The target is a bacterial pyruvate:ferredoxin oxidoreductase core domain-containing protein.

Target sequence: MVEKRFRKLKGMQKEFGKPTYYGDKKAKTLFLAWGSNYGVVREAVDYLKKQKRSVAMLHFNRIYPFPRKEAIAFLKGAKEIITVENNYQGQFGNILKAETGIEVDGKILKYDGRPFTVEYILKRI

Starting binder: GEERLEELRGRLFEMTYDALERGEPLDPDALFDTAREYIPKPIAASNFIHRTVQEAMAAYAAAQ

In silico complex, binder last:
């Protein structure tokens, strides 16, 4: 019983922190979202797919420890990588570069501390 | 070219620095609309704004 509970706990830790991929497989444009931006970025992807754009989202629910292997696997082959983050410093993009060496192609940032809207994202792509 | 982008940098810097001095939030749509007058590609405009906002915030902090 103790050994079984330990294996279950280890399995939960492995699943926690894996990023979630949504949208076209091998999309030309991959939006990187973090934390609470899941819904708004997913909605932007849905809209852009209706416009016949090859797009997807990769959403991170954990950045420490950074899911390096999973991030590299998804980002390999992406043509254009764009972060969407609600801080003026682009902290997620900086962490990604430090952990993986991958520099994003663009940043959609908000400087006012307010939640993103779909319209804000769409205006910037 | 280079003169146009330096003009843009100056405008974005002033907009950012003035907002910081007044204790007002930055207006991301105003910054973006301004940058789009100079930079046609939206993501390139966003990247340019990001760099300039960082410069203005650093300058403001240093002046405090």
């Amino acid at each position: 019983m103790v050994e079984k509970r330990f294996r279950k706990l280890k399995g939960m830790q492995k699943e926690f922190g894996k990023p979630t991929y949504y949208g076209d497989k091998k999309a030309k444009t991959l939006f990187l979202a973090w934390g609470s931006n899941y819904g708004v970025v997913r909605e932007a992807v849905d809209y852009l797919k209706k416009q016949k754009r090859s797009v997807a989202m990769l959403h991170f629910n954990r950045i420490y420890p950074f899911p390096r292997k999973e991030a590299i696997a998804f980002l390999k082959g992406a043509k254009e990588i764009i972060t969407v983050e609600n801080n003026y410093q682009g902290q997620f993009g900086n962490i990604l570069k430090a952990e993986t060496g991958i520099e994003v192609d663009g940043k959609i940032l908000k400087y006012d501390g307010r939640p993103f809207t779909v319209e804000y994202i769409l205006k910037r792509i | 070219g280079e003169e146009r982008l330096e003009e843009l940098r100056g405008r974005l810097f002033e907009m950012t620095y003035d907002a910081l001095e007044r204790g007002e939030p930055l207006d991301p749509d105003a910054l973006f609309d301004t940058a789009r007058e100079y930079i046609p590609k939206p993501i390139a405009a966003s990247n340019f704004i990001h760099r300039t906002v960082q410069e203005a915030m650093a300058a403001y902090a240093a002046a405090q």

All structures and binding outcomes here are predictions drawn from modeled interfaces, not measurements.

## Round 1: H50N and M57F

Both mutations lie in the binder's third helix. The starting design, the first reference, has no reliably modeled pose, so the contacts of H50 and M57 are unknown.

Predicted affinity is far higher, and this variant becomes the reference. N50 hydrogen-bonds to the target's Y111 and K107 backbone and rests against its L109, while F57 packs against target Y88. A compact amide suited to backbone bonding and a ring suited to tyrosine plausibly anchor the helix, though their contributions cannot be separated.

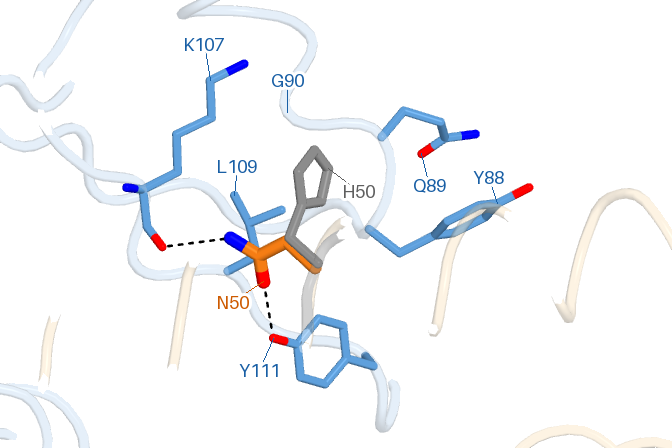
H50N near target K107, L109 and Y111, with the old side chain gray, the new one orange and target residues blue. The close-ups each come from a single predicted structure, whose polar contacts are dashed; the text follows the consensus of the predictions, so the two can differ.

## Round 2: D29A and P42M

D29, in helix 2, forms salt bridges with target K123 and R124. P42, in helix 3, lies against target R124 and I125.

Predicted affinity falls far below the reference, and the binder can no longer be placed reliably. Alanine cannot form salt bridges and methionine lacks proline's rigidity, so either change could be responsible.

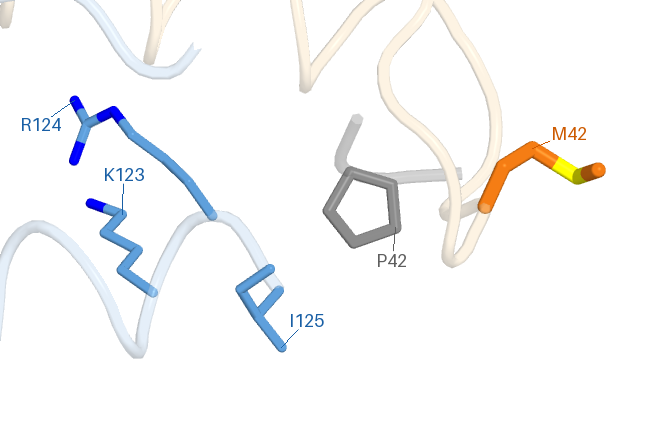
P42M, overlaid on the earlier design's pose, near target K123, R124 and I125.

## Round 3: F32W and P42W

Tryptophan replaces both F32, which packs from helix 2 against target K123 and R124, and P42, beside R124 and I125.

The pair gives much lower predicted affinity and no dependable pose. Two bulky indoles may crowd the same stretch of target.

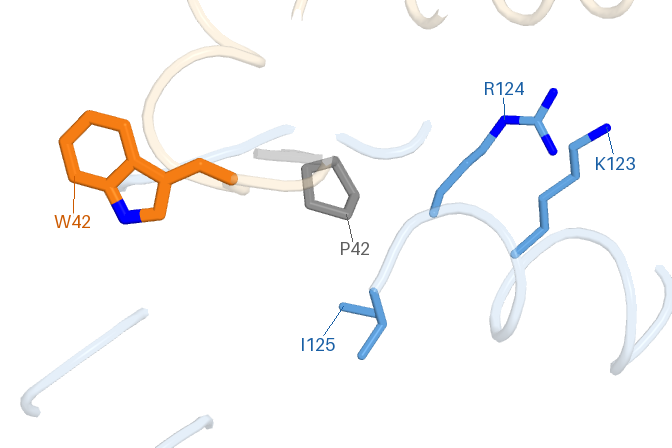
P42W near target K123, R124 and I125, with the variant placed on the earlier design's pose.

## Round 4: N50D and F57M

N50 bonds to the target's K107 backbone and Y111 and touches L109; F57 contacts target Y88.

Predicted affinity is far lower, with the binding mode unresolved. Aspartate lacks asparagine's hydrogen-bond donor and may bring charge into a sheltered site, although the simultaneous loss of the ring at 57 prevents firm attribution.

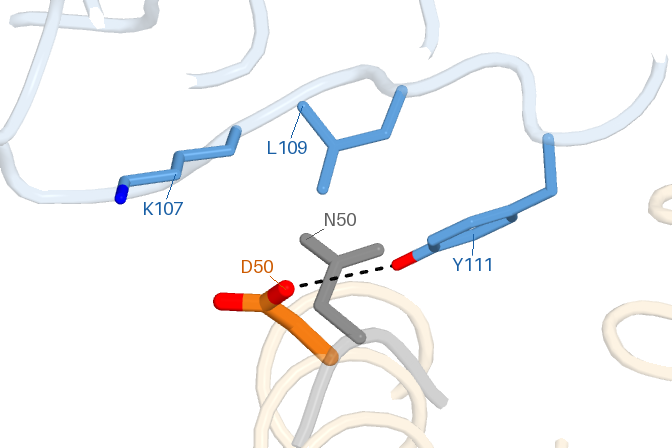
N50D with target K107, L109 and Y111.

## Round 5: P42R and N47H

P42 packs against target R124 and I125, while N47, further along helix 3, hydrogen-bonds to the backbone of target D105 and K107.

The variant has much lower predicted affinity. R42 keeps the packing and adds a bond to the K123 backbone, but H47 makes no lasting contact and binder I43 leaves target I108. Losing the asparagine's bonds may be costly, as may placing arginine beside basic residues.

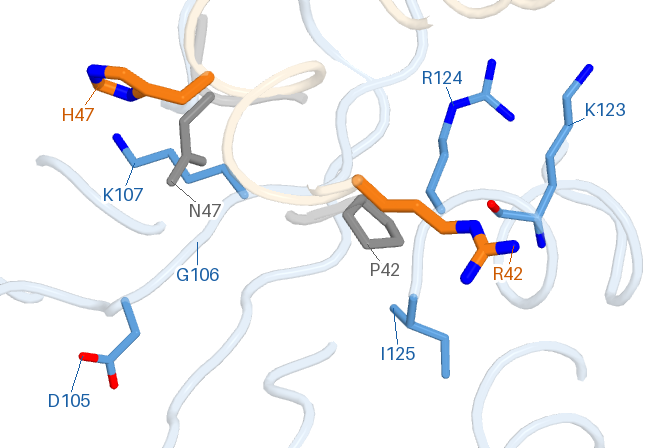
P42R and N47H with target D105, K107, K123, R124 and I125.

## Round 6: L26V and L31F

L26, in the loop before helix 2, packs against target Y111, which L31 in that helix only grazes.

Predicted affinity drops sharply. V26 retains the contact and F31 remains marginal. Elsewhere, binder D29, I43 and S46 gain contacts, but N50 loses its bond to Y111 and I43 its packing on I108, suggesting a less favorable seating of helix 3.

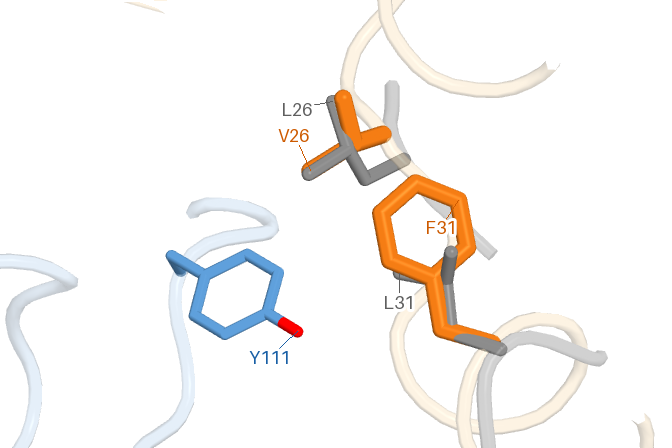
L26V and L31F beside target Y111.

## Round 7: S46F and V53I

In helix 3, S46 lightly brushes target K107, Y111 and R124, and V53 sits against Y111.

Far lower predicted affinity results, and no credible pose emerges. Both side chains grow, and one or both may prevent the helix from settling closely.

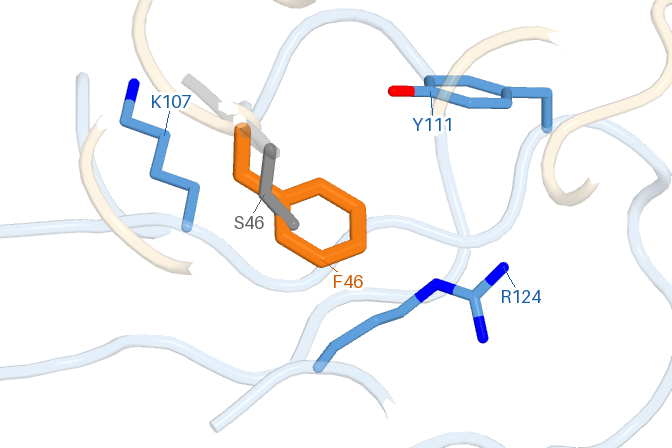
S46F with target K107, Y111 and R124.

## Round 8: E21Q and E37Q

Neither E21 in helix 1 nor E37 in helix 2 touches the target consistently.

Predicted affinity is higher, and both mutations enter the reference. The glutamines also make no stable contact, so the interface does not explain the gain. Removing negative charge might act indirectly through the binder's fold.

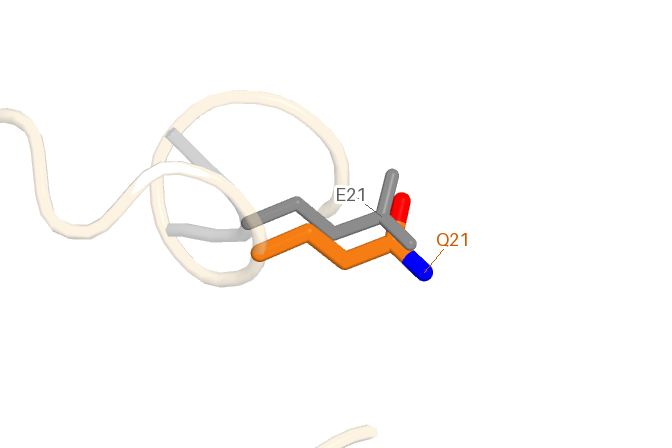
E21Q, with no target residue close enough to be drawn.

## Round 9: P42M and F57Y

These mutations alter P42, against target R124 and I125, and F57, against target Y88.

Relative to the new reference, predicted affinity is far lower. Both replacements keep their partners, and binder I49 gains packing on Y111 while I43 loses I108. These shifts explain little; added flexibility at 42 or the hydroxyl at 57 may carry a cost.

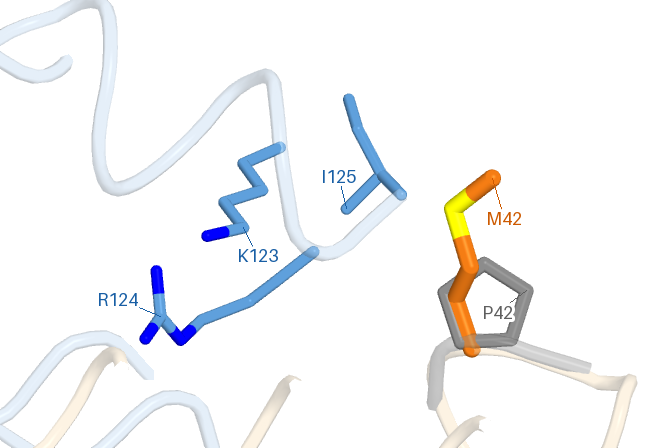
P42M beside target K123, R124 and I125.

## Round 10: S46Q

S46 makes only glancing contact with target K107 and R124.

Predicted affinity is essentially unchanged, and the reference stands. Q46 hydrogen-bonds to Y111 and R124 and packs against the latter. Binder I49 reaches Y111, and I43 trades its I108 packing for a backbone bond with R124. The new bonds may merely repay the cost of desolvating and ordering a longer side chain.

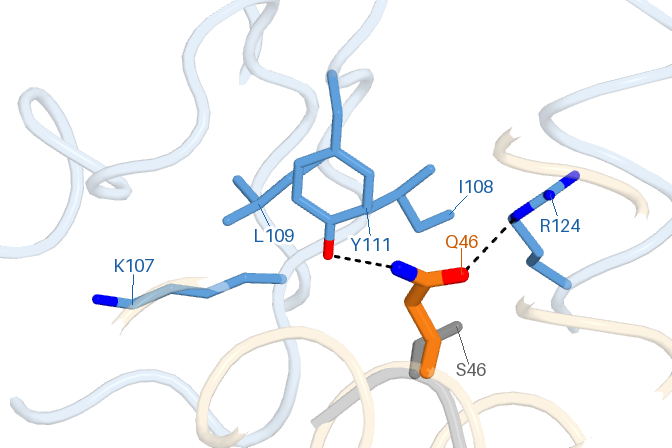
S46Q with target K107, L109, Y111 and R124.

## Round 11: P42Y and S46E

P42 rests on target R124 and I125, and S46 skims K107 and R124.

Predicted affinity ends up much lower. Y42 extends its packing to K123, while E46 forms a salt bridge with R124, bonds to the L109 backbone and packs on I108 and R124. However, binder D29 exchanges its K123 salt bridge for packing, and I43 loses I108. The larger residues appear to displace existing interactions.

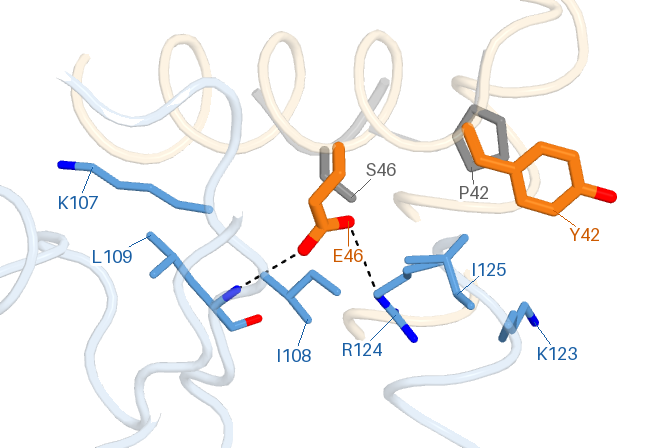
P42Y and S46E with target I108, L109, K123, R124 and I125.

## Round 12: L26R and I49Y

Loop residue L26 packs against target Y111, which I49 in helix 3 scarcely reaches.

The result is far lower predicted affinity. Y49 now packs on Y111, but R26 only brushes Y111 and D112. Binder I43 and S46 gain hydrogen bonds, while I43 again loses I108. A long, charged residue may be a poor substitute for nonpolar packing at 26, though Y49 could also contribute.

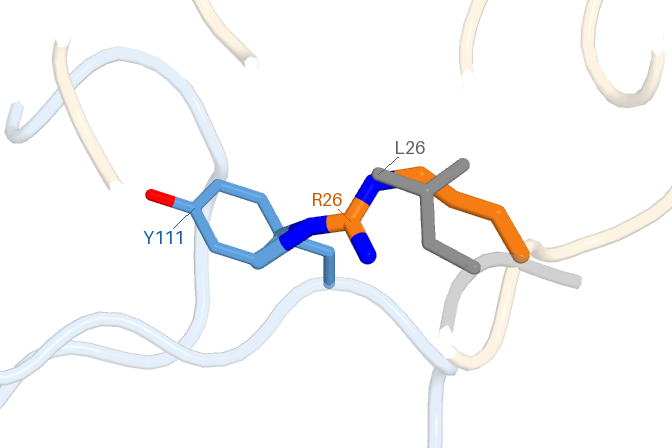
L26R beside target Y111.

## Round 13: L26P

L26, in contact with target Y111, is changed alone to proline.

Predicted affinity is far higher, making this the reference. P26 preserves the Y111 contact, while binder P25 now packs on target D112 and Q54 on target Q89. Proline sits well against aromatic rings, and consecutive prolines probably stiffen the loop in a shape suited to this surface.

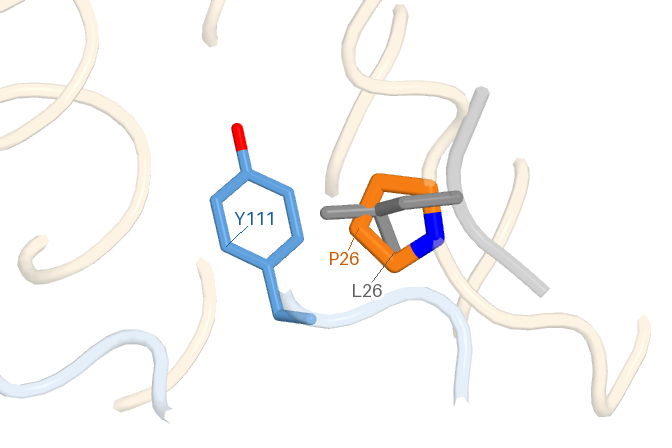
L26P beside target Y111.

## Round 14: F32M

The ring of F32 lies against target K123 and R124.

With methionine, predicted affinity is lower. M32 keeps both partners, and binder I43 and S46 gain contacts, but I43 loses I108 and Q54 its packing on Q89. A flexible chain probably supports these long basic side chains less well than an aromatic face.

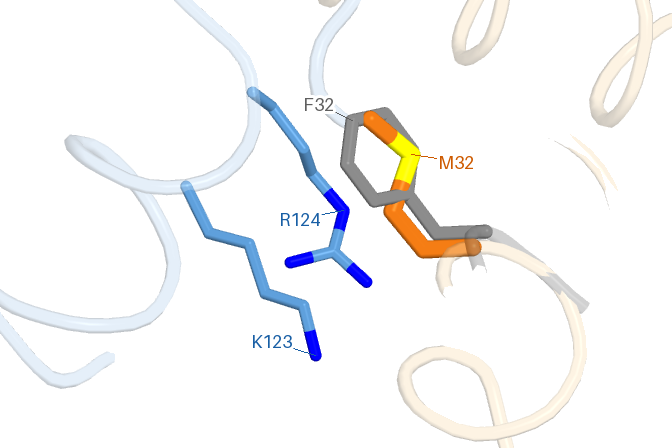
F32M with target K123 and R124.

## Round 15: F32T

Threonine takes the place of F32, again at the contact with target K123 and R124.

This time predicted affinity is far lower. T32 touches K123 and hydrogen-bonds to R124, but binder Q54 loses both its bond and its packing with Q89. Threonine's small surface and weak helix preference may explain why it fares worse than methionine.

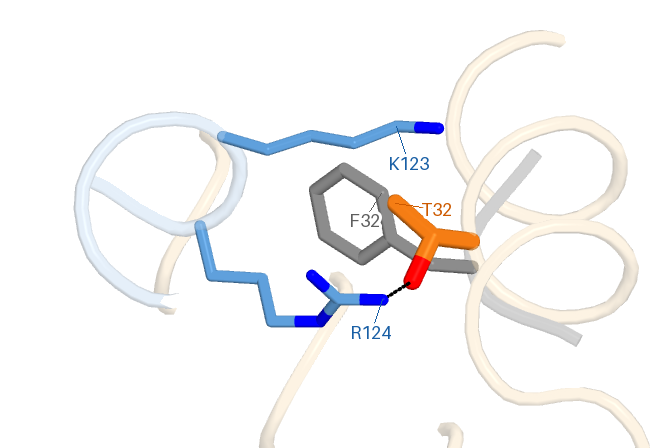
F32T with target K123 and R124.

## Round 16: P28L and F57M

P28, in helix 2, packs on target Y111, D112 and Y120 and bonds through its backbone to R124. F57 meets target Y88.

Predicted affinity holds about level, and neither mutation is kept. L28 retains those interactions and adds K110, and M57 still meets Y88, while binder L31 loses Y111 and Q54 its Q89 packing. Both positions may accept other nonpolar residues, or the effects may cancel. Either reading points toward N50D as the likelier liability in round 4.

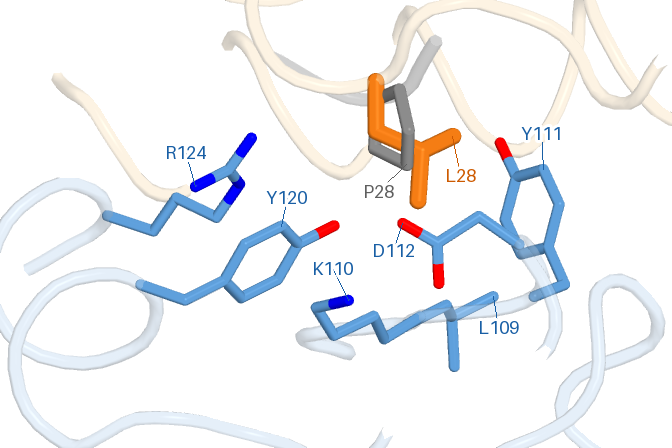
P28L with target K110, Y111, D112, Y120 and R124.

## Round 17: F32L and I43Q

F32 contacts target K123 and R124, while I43, in helix 3, packs against target I82 and I108.

Predicted affinity is much lower. L32 keeps its partners, but Q43 retains only I82. Binder S46 gains packing on R124, whereas D33 loses its K123 salt bridge and Q54 its Q89 contacts. Removing the ring and introducing an amide into a hydrophobic patch could both contribute.

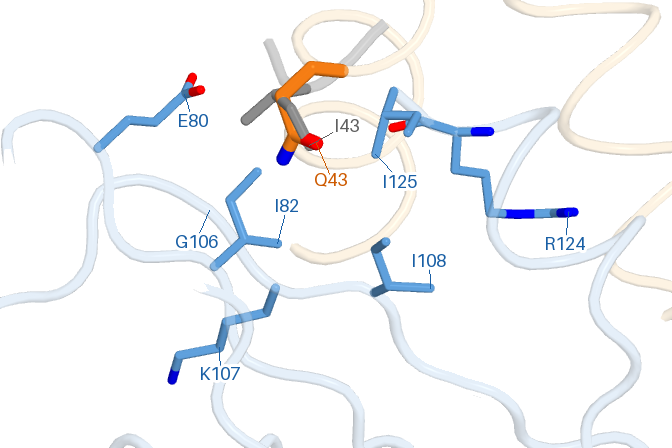
I43Q with target I82, I108, R124 and I125.

The best design overall is that of round 13, carrying E21Q, L26P, E37Q, H50N and F57 in place of M57. It has a confidently modeled interface and far higher predicted affinity than the start.

Final binder: GEERLEELRGRLFEMTYDALQRGEPPDPDALFDTARQYIPKPIAASNFINRTVQEAFAAYAAAQ

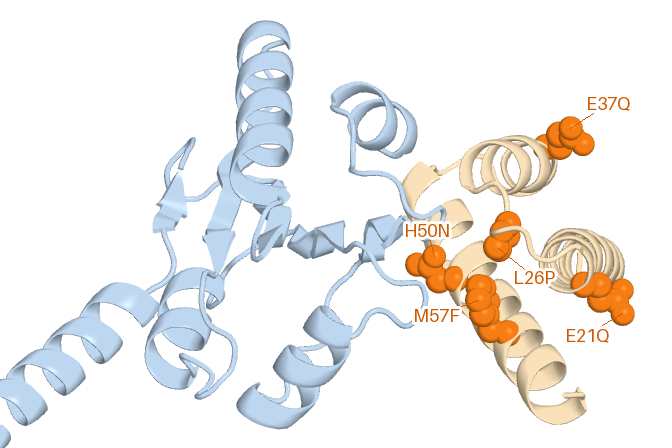
The final complex, with the target pale blue, the binder pale orange and side chains that differ from the start as orange spheres.

The predictions favor a binder that meets target Y111 with compact nonpolar residues: P26, P28, L31 and V53. At target K123 and R124, they favor the acidic D29 and D33 alongside an aromatic face at 32. Along helix 3, the preferred design places P42 against R124 and I125, hydrophobic I43 against I82 and I108, and the neutral amides N47 and N50 against exposed target backbone. Q54 and F57 complete the interface around Y88 and Q89.

The clearest evidence, from single mutations, supports proline at 26 and phenylalanine over methionine or threonine at 32. Paired mutations more tentatively argue against replacing P42, adding charge at 26 or 50, making 43 polar, or placing a ring or an acid at 46. Extra contacts alone are a poor guide, since they repeatedly come at the expense of existing ones without raising predicted affinity.